Engineer: The target is a DUF4304 domain-containing protein from the Patescibacteria group: MSLTKKAKDQLIKALFGKASVPRGLFEISQYFKNYGVINFKYEKGENGEIIAISTNFRYGSIITSGTDKYQLDKNIKDAILTSFDIPSSFAKEASIQKIGDKKGKYALA

The starting binder is a nanobody: QLQLVESGGGLVQAGGSMRLSCAASRNVLGYYMGWHRQAPGKQRELVAKIAGKNALFADSVKGRFTISRDNTKNTVYLQMNSLKVEDTAVYYCAARELGSEERYWGQGTQVTVSS

How does it sit?

Analyst: Nothing here is measured in a lab; structures and outcomes alike are computer predictions. Numbering is sequential along each chain. In the binder's CDR2, Ala55 and Phe57 pair backbones with a target strand at Ile63 and Ser61, while Leu56 rests against target Phe57, Gly60, Ile62 and Ser83. Binder Lys49, Arg96 and Arg103 form salt bridges with Asp85 in a target loop.

Engineer: What's the verdict on L29I?

Analyst: Neutral, with predicted binding unchanged. In CDR1, Leu29 only grazes target Lys8, and isoleucine makes no lasting contact. The parent sequence, meaning the best design so far, stays.

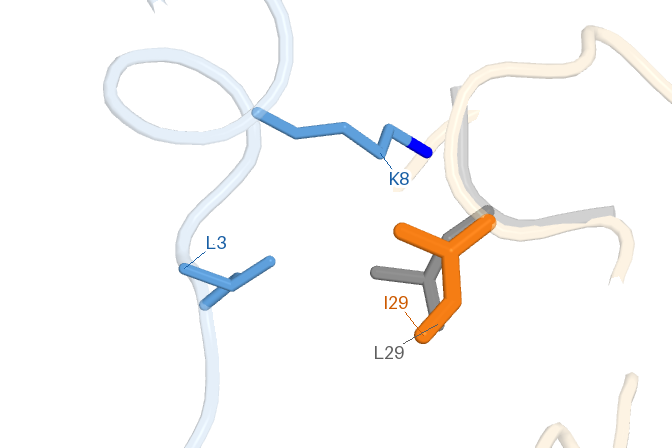
L29I near target Leu3 and Lys8, with the old side chain overlaid in gray, the new one orange and target residues blue. Here and below, any dashes link polar atoms that lie close in one sampled model; only those that persist from model to model count as bonds in the text.

Engineer: Does G52W improve binding over the parent sequence?

Analyst: No, predicted binding declines. Gly52 in CDR2 has no steady target contact, and the mutant cannot be placed reliably. The loop may need glycine's small size or flexibility.

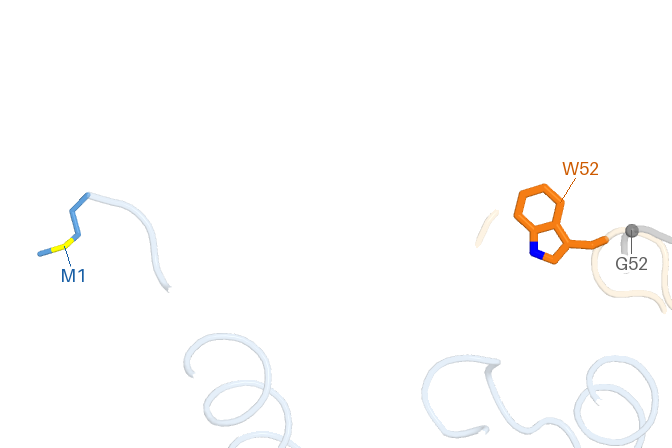
G52W with target Met1.

Engineer: Is Y32E predicted to be an improvement?

Analyst: No, a step backward. Tyr32 in CDR1 lies against target Thr82 and hydrogen-bonds to the Ile86 backbone. The mutant's pose is uncertain, but glutamate may be repelled by target Asp85.

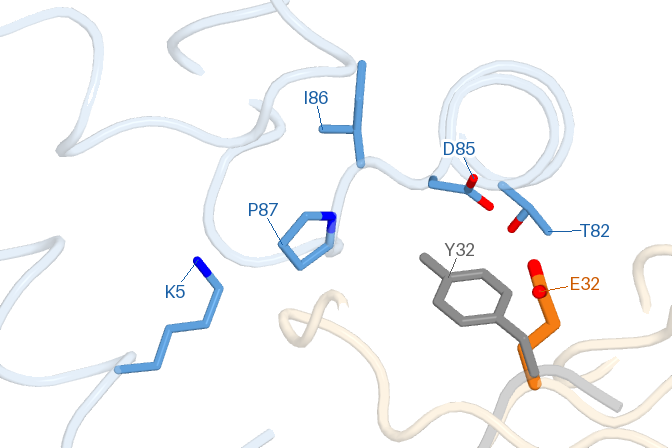
Y32E with target Thr82, Asp85 and Ile86.

Engineer: Sort N54R: stronger binder, weaker binder or no change.

Analyst: Weaker, as modelled. Asn54 in CDR2 hydrogen-bonds to target Thr64 and Asp78 and touches Ala79. Arginine yields no dependable pose, perhaps being too long for this spot between strand and helix.

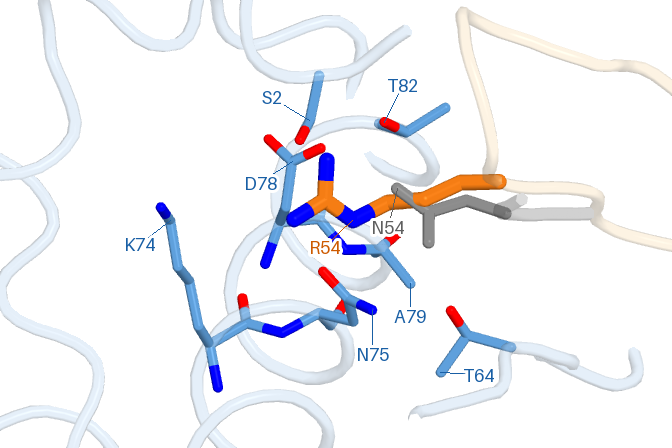
N54R laid onto the earlier pose, with target Thr64, Asp78 and Ala79.

Engineer: After L98P, how well does it bind?

Analyst: Probably better, by prediction, so this becomes the parent sequence. Leu98 in CDR3 touches target Asp9 and Pro87; proline keeps only Pro87. No added contact explains the gain, though shedding leucine's bulk may help.

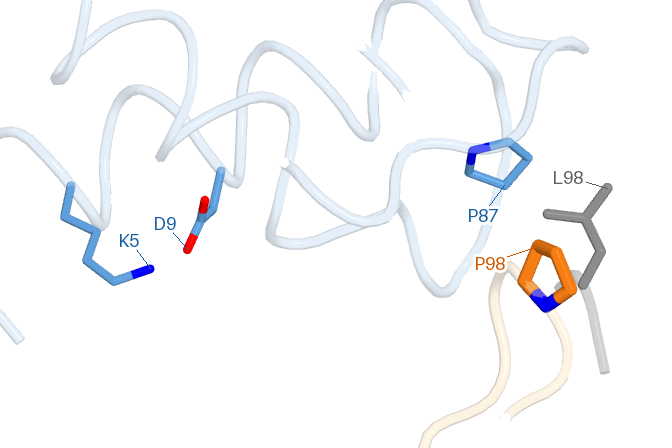
L98P with target Lys5, Asp9 and Pro87.

Engineer: What's the verdict on N54A?

Analyst: Unfavourable, with weaker predicted binding, so asparagine stays. Alanine still touches target Ala79 but loses the side-chain hydrogen bond to Thr64. A new bond from the binder's Lys53 backbone to that threonine apparently fails to compensate.

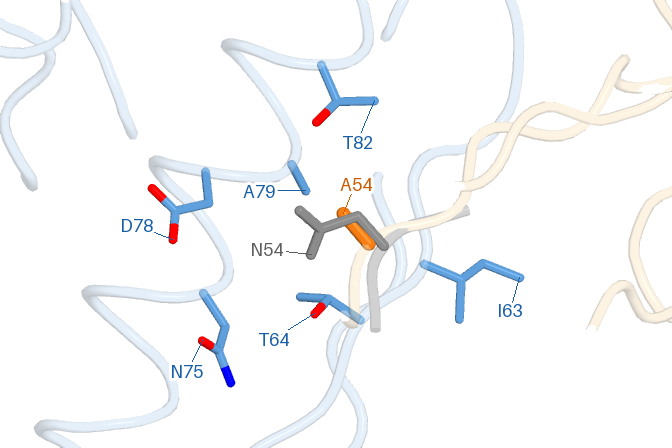
N54A with target Thr64, Asp78 and Ala79.

Engineer: Does G99W improve binding?

Analyst: Yes, predicted binding improves, and the substitution is kept. Gly99 in CDR3 hardly reaches target Pro87, whereas tryptophan lies against both Pro87 and Phe90. Its broad ring plausibly covers nonpolar surface that glycine leaves exposed.

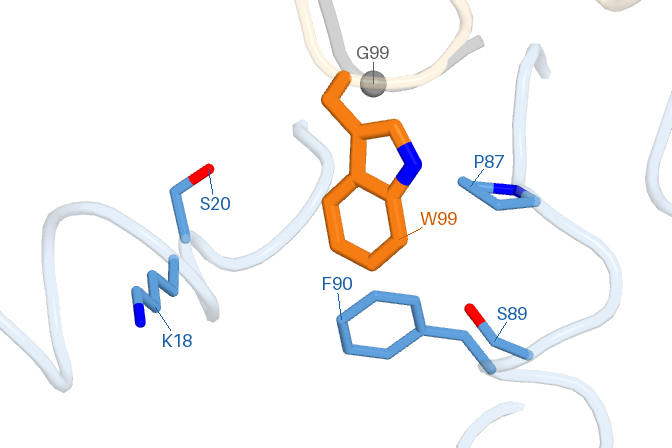
G99W with target Pro87, Ser89 and Phe90.

Engineer: Is A55M predicted to beat the parent sequence?

Analyst: Yes, an improvement, and it carries forward. This CDR2 position keeps its backbone bond to target Ile63, and methionine adds packing against the same residue. That hydrophobic contact may reinforce the strand pairing, though contacts also shift elsewhere.

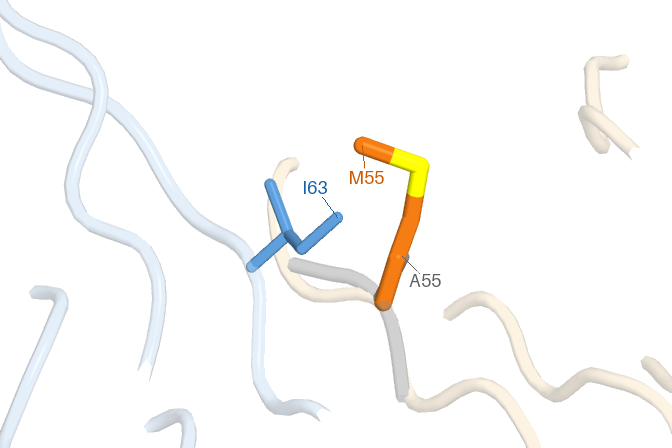
A55M with target Ile63.

Engineer: Is E97L stronger, weaker or no change?

Analyst: No change in computed binding, so it is not kept. Glu97 in CDR3 forms a salt bridge with target Lys8, while leucine finds no steady partner. The bridge may be worth little, or be offset by new contacts between binder Asn54 and target Thr82.

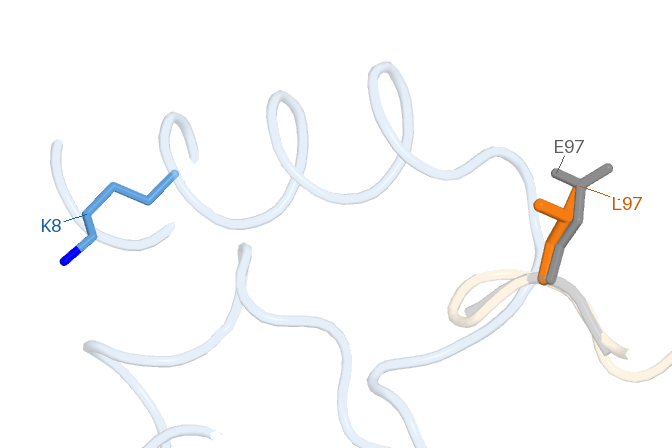
E97L with target Lys8.

Engineer: How well does it bind after N54K?

Analyst: Far less well, the prediction suggests. Binder Asn54 bonds to target Thr64 and Asp78, but the lysine mutant has no trustworthy placement. As with arginine, length may outweigh any attraction to that aspartate.

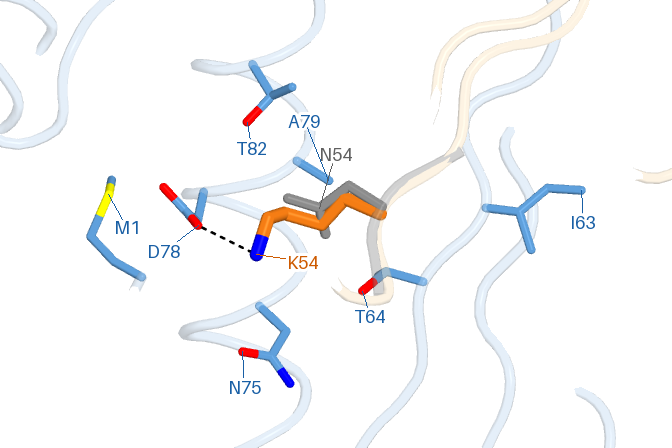
N54K with target Thr64, Asp78 and Ala79.

Engineer: What's the verdict on N54A in the current parent sequence?

Analyst: Favourable: predicted binding improves, and alanine is adopted. It gives up hydrogen bonds to target Thr64 and Asp78 but nestles against both Ala79 and Thr82, while the binder's Lys53 backbone bonds to Thr64. The same substitution loses without binder Trp99 and Met55, so these may let a small side chain sit more snugly against the helix.

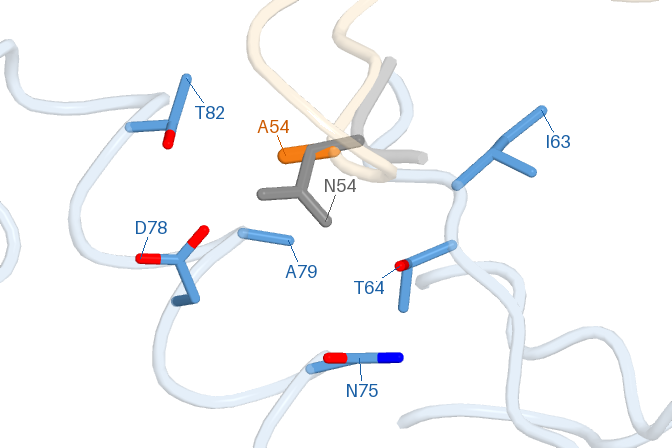
N54A with target Thr64, Ala79 and Thr82.

Engineer: Does E101D improve binding?

Analyst: No, predicted binding is on a par, and glutamate stays. Glu101 in CDR3 forms a salt bridge with target Arg23, which the shorter aspartate scarcely reaches. That bridge seems to contribute little.

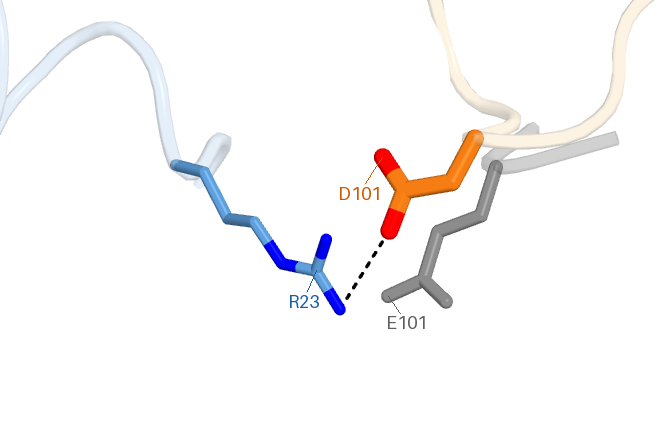
E101D with target Arg23.

Engineer: Is Y32T+A51L+R96K predicted to be an improvement?

Analyst: Yes, and all three enter the parent sequence. Binder Thr32 gives up tyrosine's contacts with target Asp85 and Ile86 and only brushes Thr82, as binder residue 51 does before and after. Binder Lys96 still touches target Asp85, without arginine's salt bridge. Meanwhile, binder Lys49 gains packing and a hydrogen bond at target Ser83, and binder Leu56 reaches target Ser61. CDR2 may settle more closely, but no single substitution can take the credit.

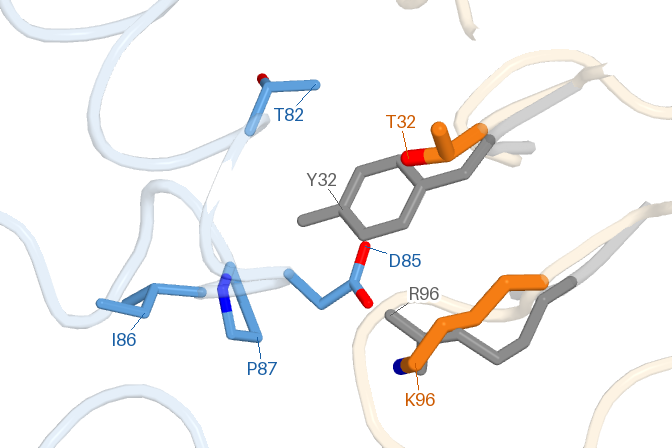
Y32T and R96K with target Thr82, Asp85, Ile86 and Pro87.

Engineer: Sort F57Y: stronger, weaker or no change.

Analyst: No change is predicted, so phenylalanine stays. Both CDR2 residues pair backbones with target Ser61 and lean on Ile63; the added hydroxyl finds no target partner.

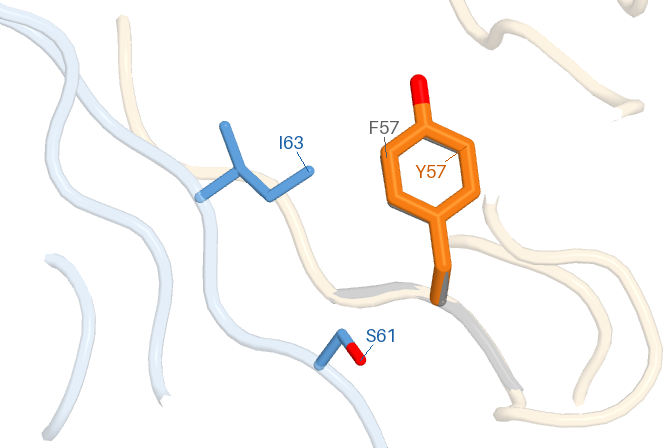
F57Y with target Ser61 and Ile63.

Engineer: After K49W+A54V+F57T, how well does it bind?

Analyst: It is expected to bind far less well, and no reliable pose emerges. The mutant removes the lysine that engages target Thr82, Ser83 and Asp85, adds bulk beside Ala79, and takes the aromatic ring off Ile63. Any of these could be responsible.

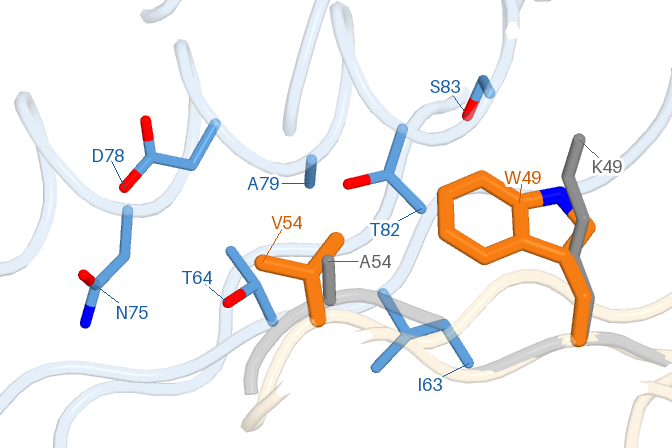
K49W and A54V laid onto the earlier pose, with target Ala79, Thr82 and Ser83.

Engineer: What's the verdict on A54R?

Analyst: Unfavourable, with far weaker predicted binding. Binder Ala54 fits against target Ala79 and Thr82, whereas arginine leaves the pose unresolved. Again, the site seems to reject long, positive side chains.

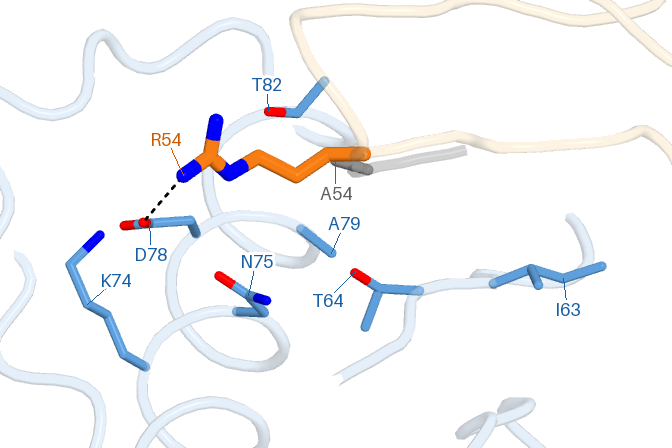
A54R with target Asp78, Ala79 and Thr82.

Engineer: Does L56W improve on the parent sequence?

Analyst: No, predicted binding declines sharply. Binder Leu56 sits among target Phe57, Gly60, Ser61, Ile62 and Ser83. Tryptophan instead lies against target Tyr59 and Gly60, bonding to the tyrosine's backbone, and the binder's framework Asp59 loses its hold on target Gly60 and Ser61. The ring is probably too large for leucine's niche.

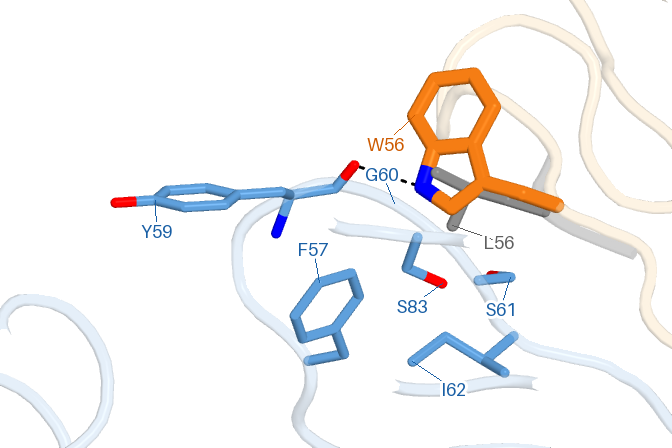
L56W with target Phe57, Tyr59, Gly60 and Ile62.

Engineer: Is P98G predicted to be an improvement?

Analyst: No, roughly equal, so proline stays. Binder Pro98 rests on target Pro87, while glycine only skims Asp85 and Pro87. This suggests that proline's advantage over leucine owes more to reduced bulk than to rigidity.

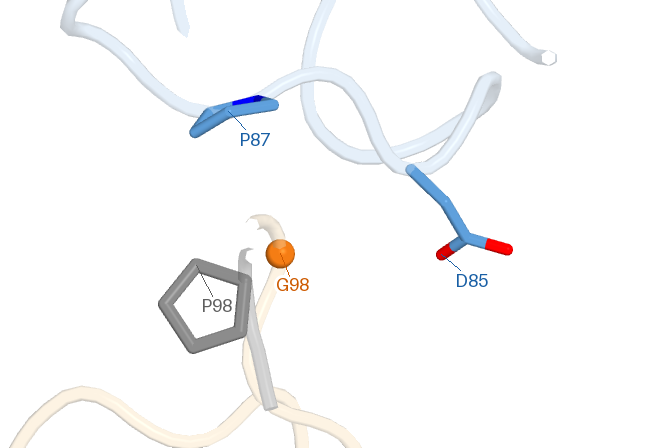
P98G with target Asp85 and Pro87.

Engineer: Which design is best overall?

Analyst: The one carrying Y32T+A51L+N54A+A55M+R96K+L98P+G99W, which has a confidently modelled interface and is predicted to bind far better than the start: QLQLVESGGGLVQAGGSMRLSCAASRNVLGYTMGWHRQAPGKQRELVAKILGKAMLFADSVKGRFTISRDNTKNTVYLQMNSLKVEDTAVYYCAAKEPWSEERYWGQGTQVTVSS

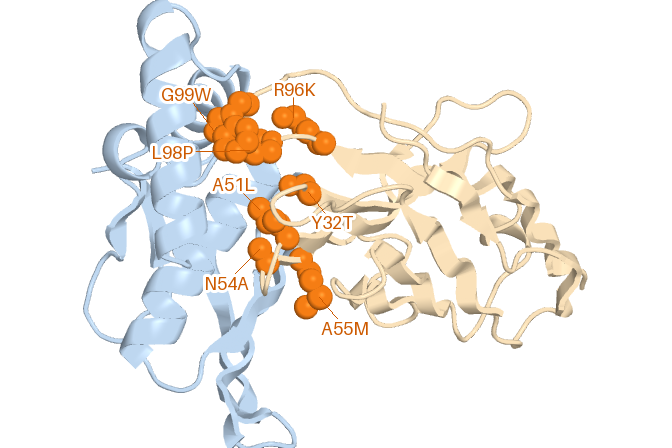
The final complex, with the target pale blue, the binder pale orange and side chains that differ from the start as orange spheres.

Engineer: What does this target want from a binder?

Analyst: The predictions favour a CDR2 backbone paired with the target strand at Ser61 and Ile63. Along it, binder Met55 and an aromatic residue at 57 cover target Ile63, and Leu56 fills the neighbouring niche. Binder position 54 suits a small residue facing target Ala79 and Thr82, with alanine beating asparagine only in the later background. Binder Lys49 and Arg103 supply positive charge to target Asp85.

In CDR3, they favour proline or glycine at 98 and tryptophan at 99. That ring ends up against target Lys8 and Ile12 rather than Pro87 and Phe90, so its exact seat is less certain. The salt bridges to target Lys8 and Arg23 each appear dispensable.

On the binder, the predictions argue against lysine or arginine at 54, tryptophan at 52 or 56, glutamate at 32, and the combination K49W+A54V+F57T.